Nanobody substitutions against a Mucilaginibacter single-stranded DNA-binding protein

The target was a single-stranded DNA-binding protein from Mucilaginibacter, possibly one domain of it.

Target sequence: MLNRNTVNKVILMGYISNAPRWHKVESQLFLCFTLVTTERIKTVGEQQVHEEQHKVSVPANLADADVLVKGTTLYLQGRLQTKMVLDENKVRHYRSEIVALGIEPIEIKTPVLAQTAIH

Starting nanobody, numbered sequentially like the target: EVQLLESGGGLVQPGGSLRLSCAASGRISRFALMAWFRQAPGKERELVSEIFRQGSTNYADSVKGRFTISRDNSKNTLYLQMNSLKPEDTAVYYCNAIRAPRGREYKYWGQGTLVTVSS

Predicted complex (target, then binder):
């Protein structure tokens, strides 16, 4: 008998584009931000930079708000999740977001003293 | 280990005001969330108000417009200003804080301070 196996996996490498914010959903705490990925794609004989914005929610037990800040580059493993949101007219909307299952900040920093010659 | 110490409770007549304080032994600017809970005799502990690291706040419907949560990061102190107090506000009030360093979630509670609203 075959098991019905499905896959819901997202792998991204990009940078945080906004100040992360804490949100609580059913007593569970998440650090939320937008992750930007860029790529060069060819369109009608031209190369163009394409940006994708991804809404990411990081459970508190995976989050480090002192490291995950605007501008941080990171590697993310997660899953897609559809979220129901009510607008001001009480109409239901469904938004995709990525729930992080693993996060690795990518250190690209140069030592400040070596870079700036100022203390 | 963070310690939370509430103060400012007491006996007050209906319509009166009190300000509760919660002194923390750590830097409250790094907490993901701080909150006030209360527990009346024979009832379950309930959320009164909360303030997230980014400064956004929530209030229980029963206290909205009468209570104000605030904090002073330089004094590591959370406050609850309670105005227009009613007998049903009688409870032990607890300070709560959640810190999420390095992908771990820690929850802290104070010992509580008693507020009695009675003529």
């Amino acid at each position: 008998m075959l098991n019905r196996n499905t896959v819901n996996k997202v792998i991204l490498m990009g940078y945080i584009s906004n100040a992360p914010r804490w949100h609580k959903v059913e007593s569970q705490l998440f650090l939320c931000f937008t992750l930007v990925t860029t790529e060069r794609i060819k369109t009608v004989g031209e190369q163009q930079v394409h940006e994708e914005q991804h809404k990411v929610s990081v459970p508190a037990n995976l989050a480090d708000a002192d490291v995950l800040v605007k501008g941080t580059t990171l590697y993310l493993q997660g899953r897609l999740q559809t979220k129901m949101v009510l607008d001001e007219n009480k109409v239901r909307h469904y938004r995709s977001e990525i729930v992080a299952l693993g996060i690795e900040p990518i250190e690209i920093k140069t030592p400040v003293l070596a870079q700036t010659a100022i203390h | 280990e963070v310690q939370l110490l509430e103060s400012g409770g007491g006996l007050v007549q209906p319509g009166g005001s009190l300000r509760l304080s919660c002194a923390a032994s750590g830097r409250i600017s790094r907490f993901a969330l701080m909150a006030w809970f209360r527990q009346a005799p024979g009832k379950e502990r309930e959320l009164v108000s909360e303030i997230f690291r980014q400064g956004s706040t929530n209030y229980a419907d029963s206290v909205k417009g009468r209570f104000t949560i605030s904090r002073d990061n330089s004094k590591n102190t959370l406050y609850l200003q309670m105005n227009s107090l009613k007998p049903e506000d009688t409870a032990v009030y607890y300070c709560n804080a959640i810190r999420a360093p390095r992908g771990r979630e820690y929850k802290y509670w104070g010992q509580g301070t008693l507020v009695t609203v009675s003529s």

All structures and effects described here were computed, and none was confirmed by experiment.

Round 1 tested R53F/S56T in the binder's CDR2. Arg53 had packed against target Trp22 and formed a salt bridge with target Asp66, while Ser56 had only grazed target Arg21. With the starting design as the baseline, the pair lowered predicted affinity and was dropped. The variant had no reliable pose. Phenylalanine cannot pair with a carboxylate and threonine adds a branch, but the two effects could not be separated.

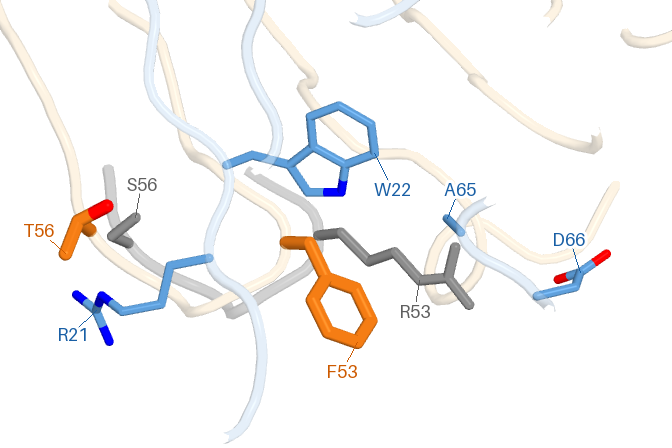
R53F/S56T near target Arg21, Trp22 and Asp66, with old side chains in gray, new ones in orange and target residues in blue. These views use one predicted model apiece and draw its polar contacts as dashes; a bond that most other predictions lack is treated as absent in the text.

Round 2 tested G103D in CDR3, where the backbone of Gly103 had hydrogen-bonded to the backbone of target Ala63. The variant showed a loss in predicted affinity, and the baseline stayed. Asp103 lacked that bond and only brushed the target loop from Asn61 to Ala63. Glycine's flexibility had probably let the two backbones meet.

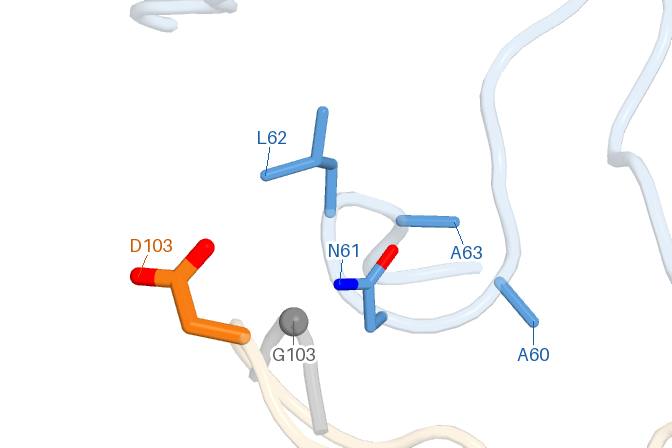
G103D beside target Ala60, Asn61, Leu62 and Ala63.

Round 3 tested A32H in CDR1, where Ala32 had rested against target Trp22. The variant was predicted to bind much worse and was discarded. It could not be placed on the target with confidence. A methyl group lying against the indole ring likely left too little room for an imidazole.

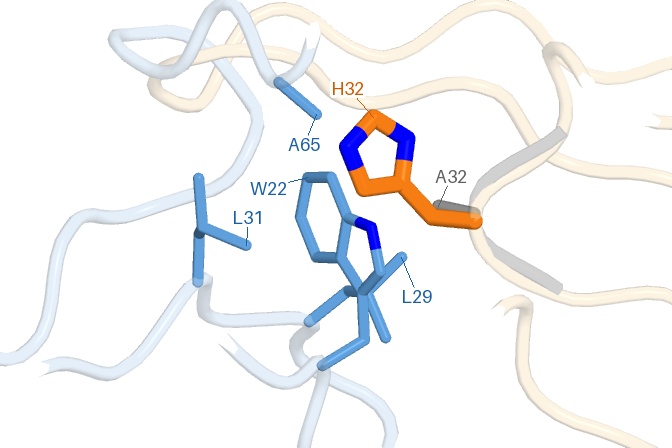
A32H laid onto the earlier design's pose, near target Trp22, Leu29, Leu31 and Ala65.

Round 4 tested F52E in CDR2. Phe52 had lain across Trp22, His23, Lys24 and Leu29 on the target's strands. In the model, the substitution severely impaired binding, and Phe52 was kept. No dependable pose emerged. Although target Lys24 offered an opposite charge, a carboxylate was presumably a poor replacement for a broad nonpolar ring.

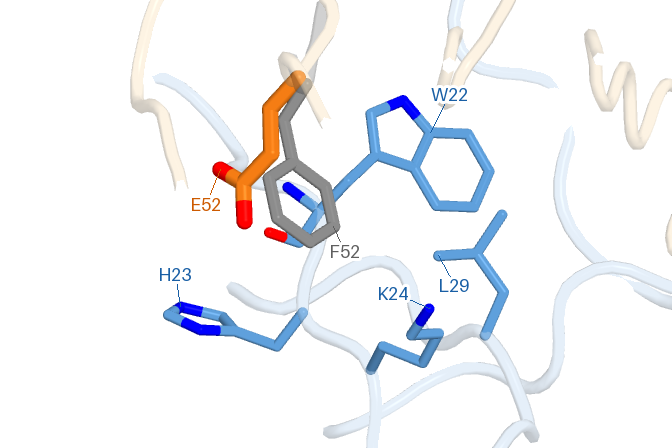
F52E laid onto the earlier design's pose, near target Trp22, His23, Lys24 and Leu29.

Round 5 tested F52V at the same binder position, over target Trp22 to Lys24 and Leu29. It made for a much worse predicted binder and was set aside. The pose was again uncertain. Valine is nonpolar but short, which suggested that the patch needed the ring's size and shape as well as its hydrophobicity.

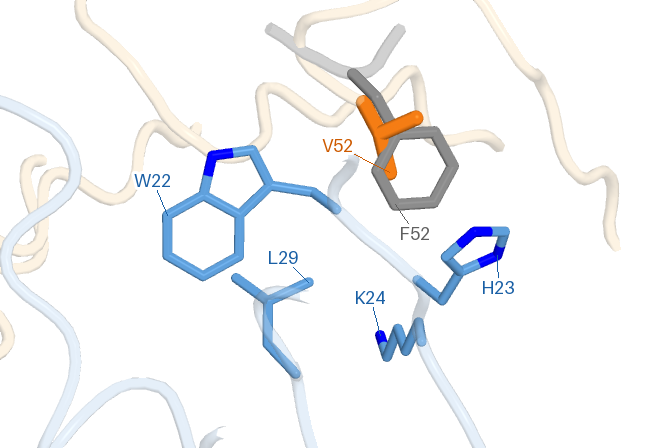
F52V with target Trp22, His23, Lys24 and Leu29.

Round 6 tested S56G, removing the CDR2 side chain that had grazed target Arg21. Relative to the baseline, predicted affinity fell sharply, so Ser56 stayed. No convincing complex was modeled. So light a contact did not explain so large a loss, though glycine may have loosened the loop that carries binder Phe52 and Arg53.

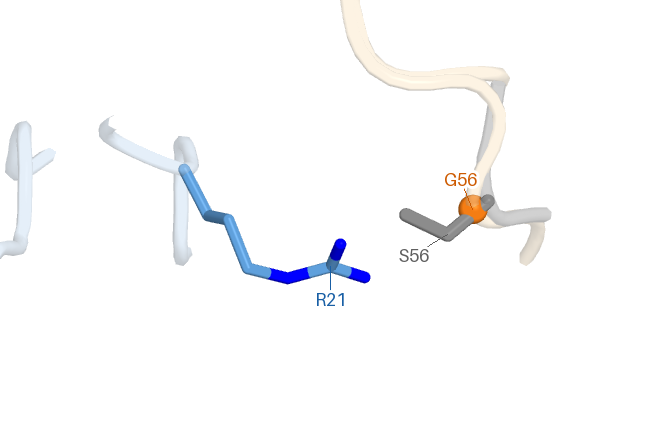
S56G beside target Arg21.

Round 7 tested S56D, again replacing the binder serine at the edge of target Arg21. The variant showed a gain in predicted affinity and became the baseline. Asp56 formed a salt bridge with Arg21. A short acidic side chain apparently turned a marginal contact into a charge pair, which neither glycine nor threonine could offer.

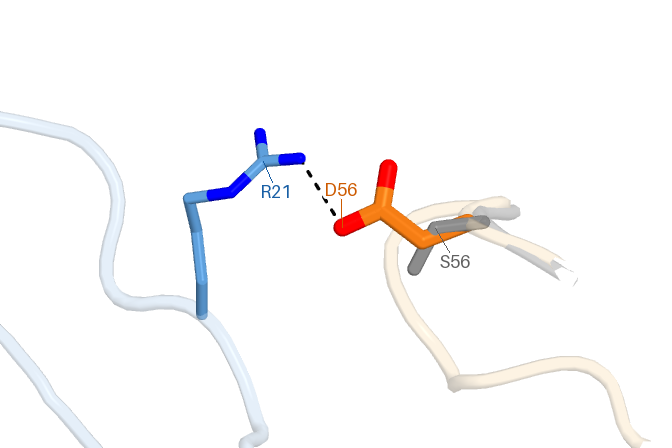
S56D beside target Arg21.

Round 8 tested F52L/G103V. In CDR2, Phe52 had covered target Trp22 to Lys24 and Leu29, and in CDR3, Gly103 had shared a backbone hydrogen bond with target Ala63. The variant was expected to bind much worse and was not kept. Leu52 only skimmed Trp22 and Leu29, and Val103 made no lasting contact. Both parts of the interface had loosened, and either could have driven the loss.

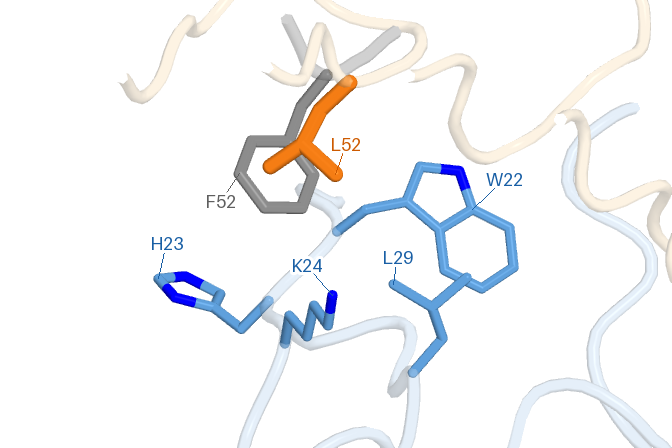
F52L with target Trp22, His23, Lys24 and Leu29.

Round 9 tested R53K in CDR2, where Arg53 had packed on target Trp22 and paired with target Asp66. The substitution appeared to leave modeled binding about the same, and Arg53 was retained. Lys53 still lay against Trp22 but lost the salt bridge, while binder Arg102 picked up packing with target Asp64. Either that bridge mattered little or the new contact made up for it.

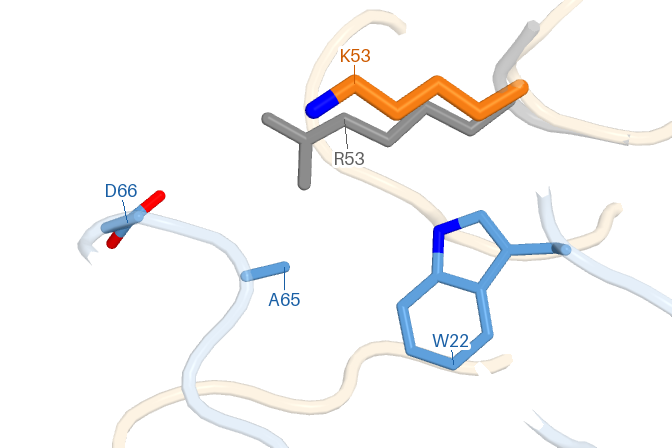
R53K with target Trp22, Ala65 and Asp66.

Round 10 tested L33Y/R102G. Leu33 in CDR1 had made only light contact with target Lys24, as had Arg102 in CDR3 with target Ala63 and Asp64. The pair made for a better predicted binder and became the baseline. Tyr33 hydrogen-bonded to Lys24 and packed against both it and target Leu29, while Gly102 just brushed Asp64. Tyrosine plausibly suited this spot because its ring could cover nonpolar carbons while its hydroxyl offered a polar partner. Glycine may also have freed CDR3, so the gain could not be assigned to either alone.

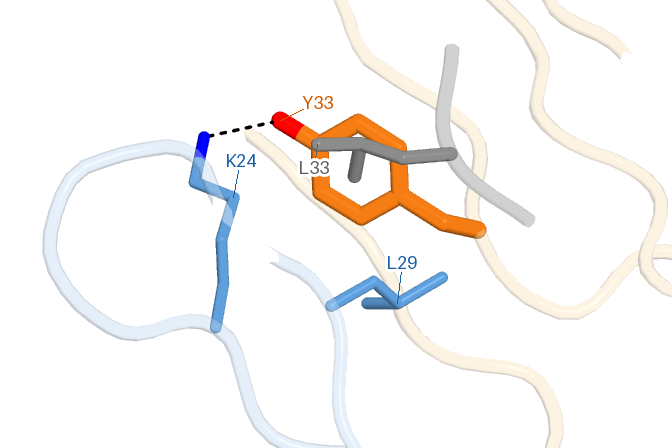
L33Y with target Lys24 and Leu29.

Round 11 tested P101V in CDR3, where Pro101 had made no consistent contact with the target. The substitution raised predicted affinity over the baseline and was carried forward. Val101 itself only grazed target Ala63 and Asp64, but packing appeared elsewhere: binder Arg30 on target Asp66, binder Arg53 on target Ala65, and binder Ala100 on target Ala60. The benefit was probably indirect, with the loss of proline's backbone constraint letting the binder settle against this target loop.

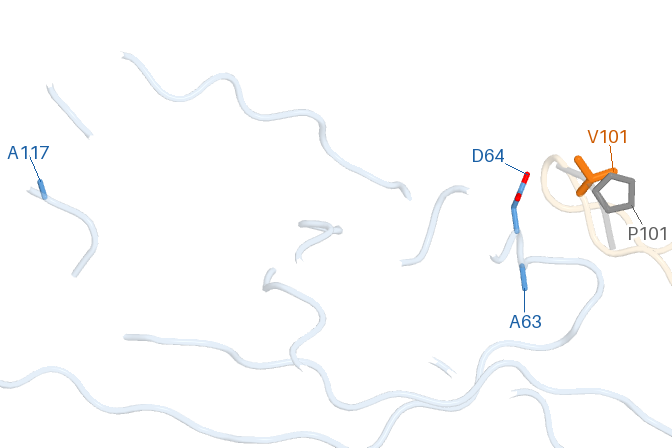
P101V with target Ala63, Asp64 and Ala117.

Round 12 tested F52G, taking away the CDR2 ring that had spanned target Trp22 to Lys24 and Leu29. The variant showed a large loss in predicted affinity, and the baseline stood. It had no trustworthy pose. The contacts gained since the start apparently could not substitute for this central packing.

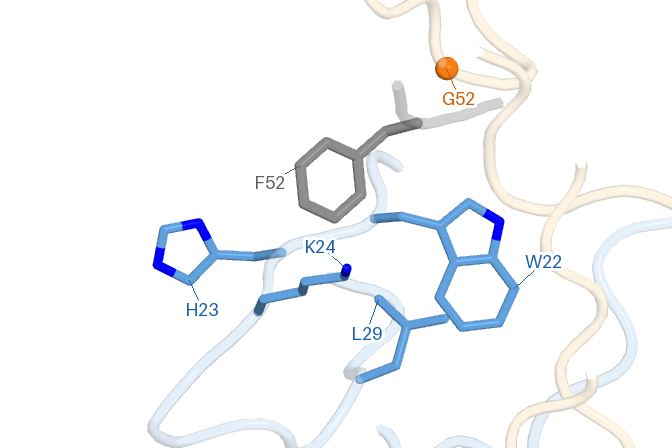
F52G with target Trp22, His23, Lys24 and Leu29.

Round 13 tested Q54M/A100R. Gln54 in CDR2 had packed on target Arg21 and Trp22 and hydrogen-bonded to the Trp22 backbone, while Ala100 in CDR3 had sat against target Trp22 and Ala60. The variant was predicted to bind much worse and was dropped. Its placement was unresolved. Methionine lacks glutamine's hydrogen-bonding amide, and arginine may have overfilled the alanine's space, but neither was tested alone.

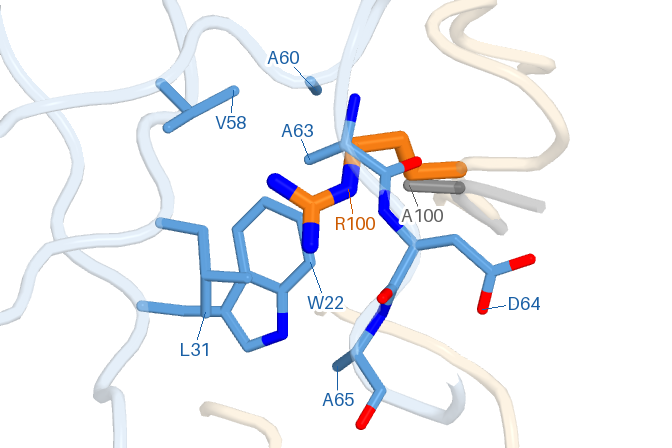
A100R laid onto the earlier design's pose, near target Trp22, Leu31, Val58, Ala60 and Ala63 to Ala65.

Round 14 tested F52Q, putting a neutral amide where the binder's ring had met target Trp22 to Lys24 and Leu29. Modeled binding was strongly impaired, and Phe52 remained. No reliable pose was found. Acidic, neutral polar and smaller nonpolar replacements had now all fared badly, so the missing aromatic surface was the likeliest common cause.

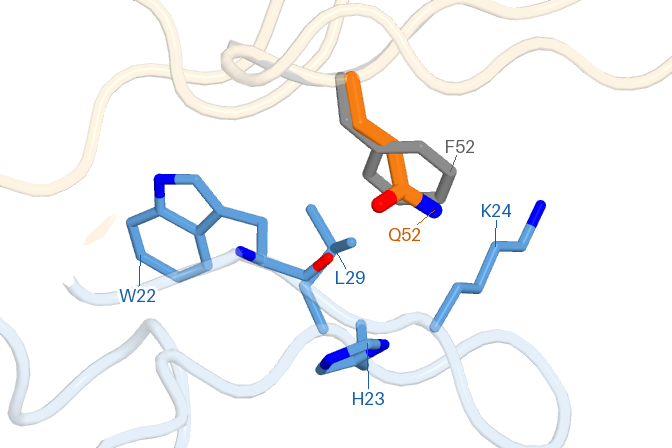
F52Q with target Trp22, His23, Lys24 and Leu29.

Round 15 tested A32L/Y33I in CDR1. Ala32 had touched target Trp22, and Tyr33 had hydrogen-bonded to target Lys24 while packing on it and on target Leu29. The pair made for a much worse predicted binder and was discarded. The model gave no firm pose. Leucine may have crowded Trp22, as suspected for histidine, and isoleucine had neither tyrosine's ring nor its hydroxyl. Their separate costs were unknown.

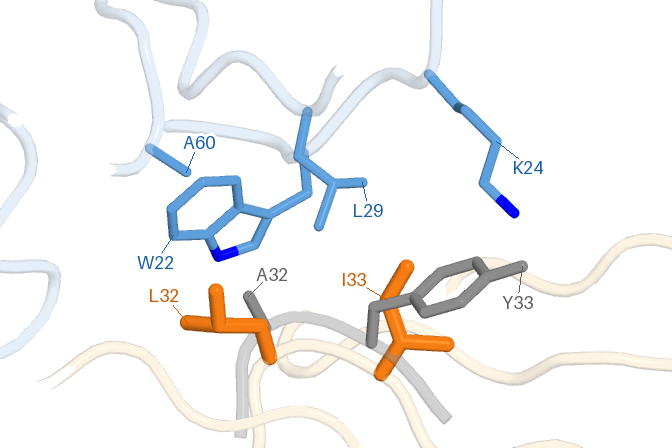
A32L/Y33I with target Trp22, Lys24, Leu29 and Ala60.

Round 16 tested R104K in CDR3, where Arg104 had lightly touched target Ala60, Asn61 and Ala63. Predicted affinity stayed near baseline, and the substitution was not adopted. Lys104 still brushed Ala60 and Asn61. Exchanging one long cation for another probably mattered little at such a peripheral position.

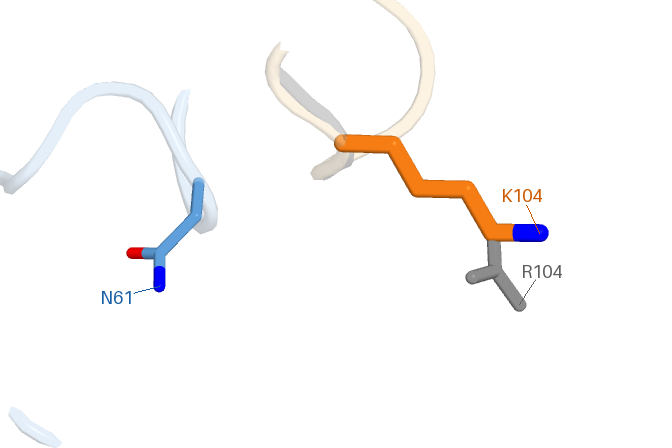
R104K beside target Asn61.

Round 17 tested Y33E/A100Y. Tyr33 in CDR1 had packed on target Lys24 and Leu29 with a hydrogen bond to Lys24, and Ala100 in CDR3 had packed on target Trp22 and Ala60. The variant showed a steep loss in predicted affinity and was not kept. Glu33 formed a salt bridge with Lys24 but gave up the packing, and Tyr100 lay against Leu29 and Ala60 without reaching Trp22. Binder Phe52 also lost its contact with target His23, binder Ile98 its contact with Leu29, and binder Gly102 a backbone hydrogen bond it had by then formed with target Asp64. The bulky Tyr100 may have displaced its neighbors, though Glu33 could have contributed. The new charge pair evidently did not compensate.

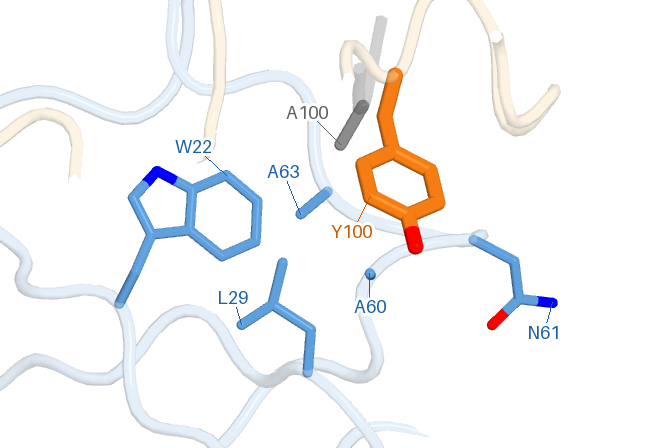
A100Y with target Trp22, Leu29, Ala60, Asn61 and Ala63.

Round 18 tested R30K in CDR1, where Arg30 had packed against target Asp66 and formed a salt bridge with it. The variant was predicted to bind about equally, and the baseline was unchanged. Lys30 preserved both interactions, suggesting that either long, positive side chain could serve.

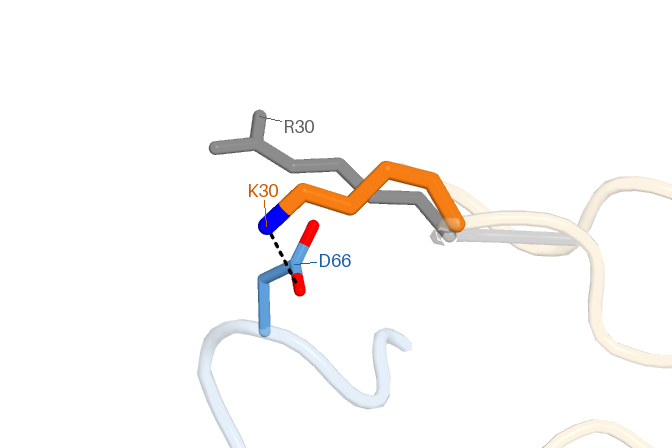
R30K beside target Asp66.

The best design overall was the baseline set in round 11, carrying L33Y/S56D/P101V/R102G. It was predicted to bind far better than the starting nanobody, with a confidently modeled interface.

Final sequence: EVQLLESGGGLVQPGGSLRLSCAASGRISRFAYMAWFRQAPGKERELVSEIFRQGDTNYADSVKGRFTISRDNSKNTLYLQMNSLKPEDTAVYYCNAIRAVGGREYKYWGQGTLVTVSS

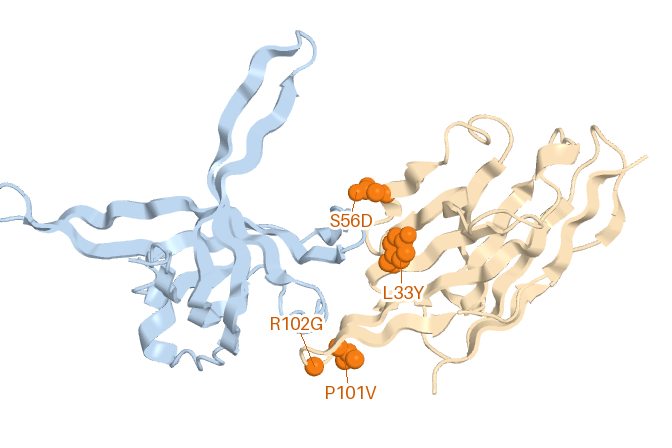
The whole final complex, with the target in pale blue, the binder in pale orange and the side chains that differ from the start as orange spheres.

The predictions favored a binder built around the target's strand patch of Trp22, His23, Lys24 and Leu29. Binder Phe52 covered it, and every variant that replaced this ring did far worse. Beside it, binder Tyr33 supplied packing and a hydrogen bond to Lys24, and binder Ile98 met Leu29. Small side chains were favored at binder positions 32 and 100, against Trp22, although position 100 was only changed in pairs. Binder Gln54 added a hydrogen bond to the Trp22 backbone.

Around this core, the models favored complementary charges: binder Asp56 for target Arg21, binder Glu50 (never varied) for target Lys24, and arginine or lysine at binder positions 30 and 53 near target Asp66. Along the target loop from Ala60 to Asp66, they favored a CDR3 with valine in place of proline at 101 and glycines at 102 and 103. In the final model, its backbone hydrogen bond ran from binder Gly102 to target Asp64, and binder Glu105 packed on target Ala60 and Asn61.

The predictions argued against removing the aromatic ring at binder position 52, adding bulk next to target Trp22, placing glycine at binder position 56 or a side chain at 103, and giving up established packing for a single salt bridge.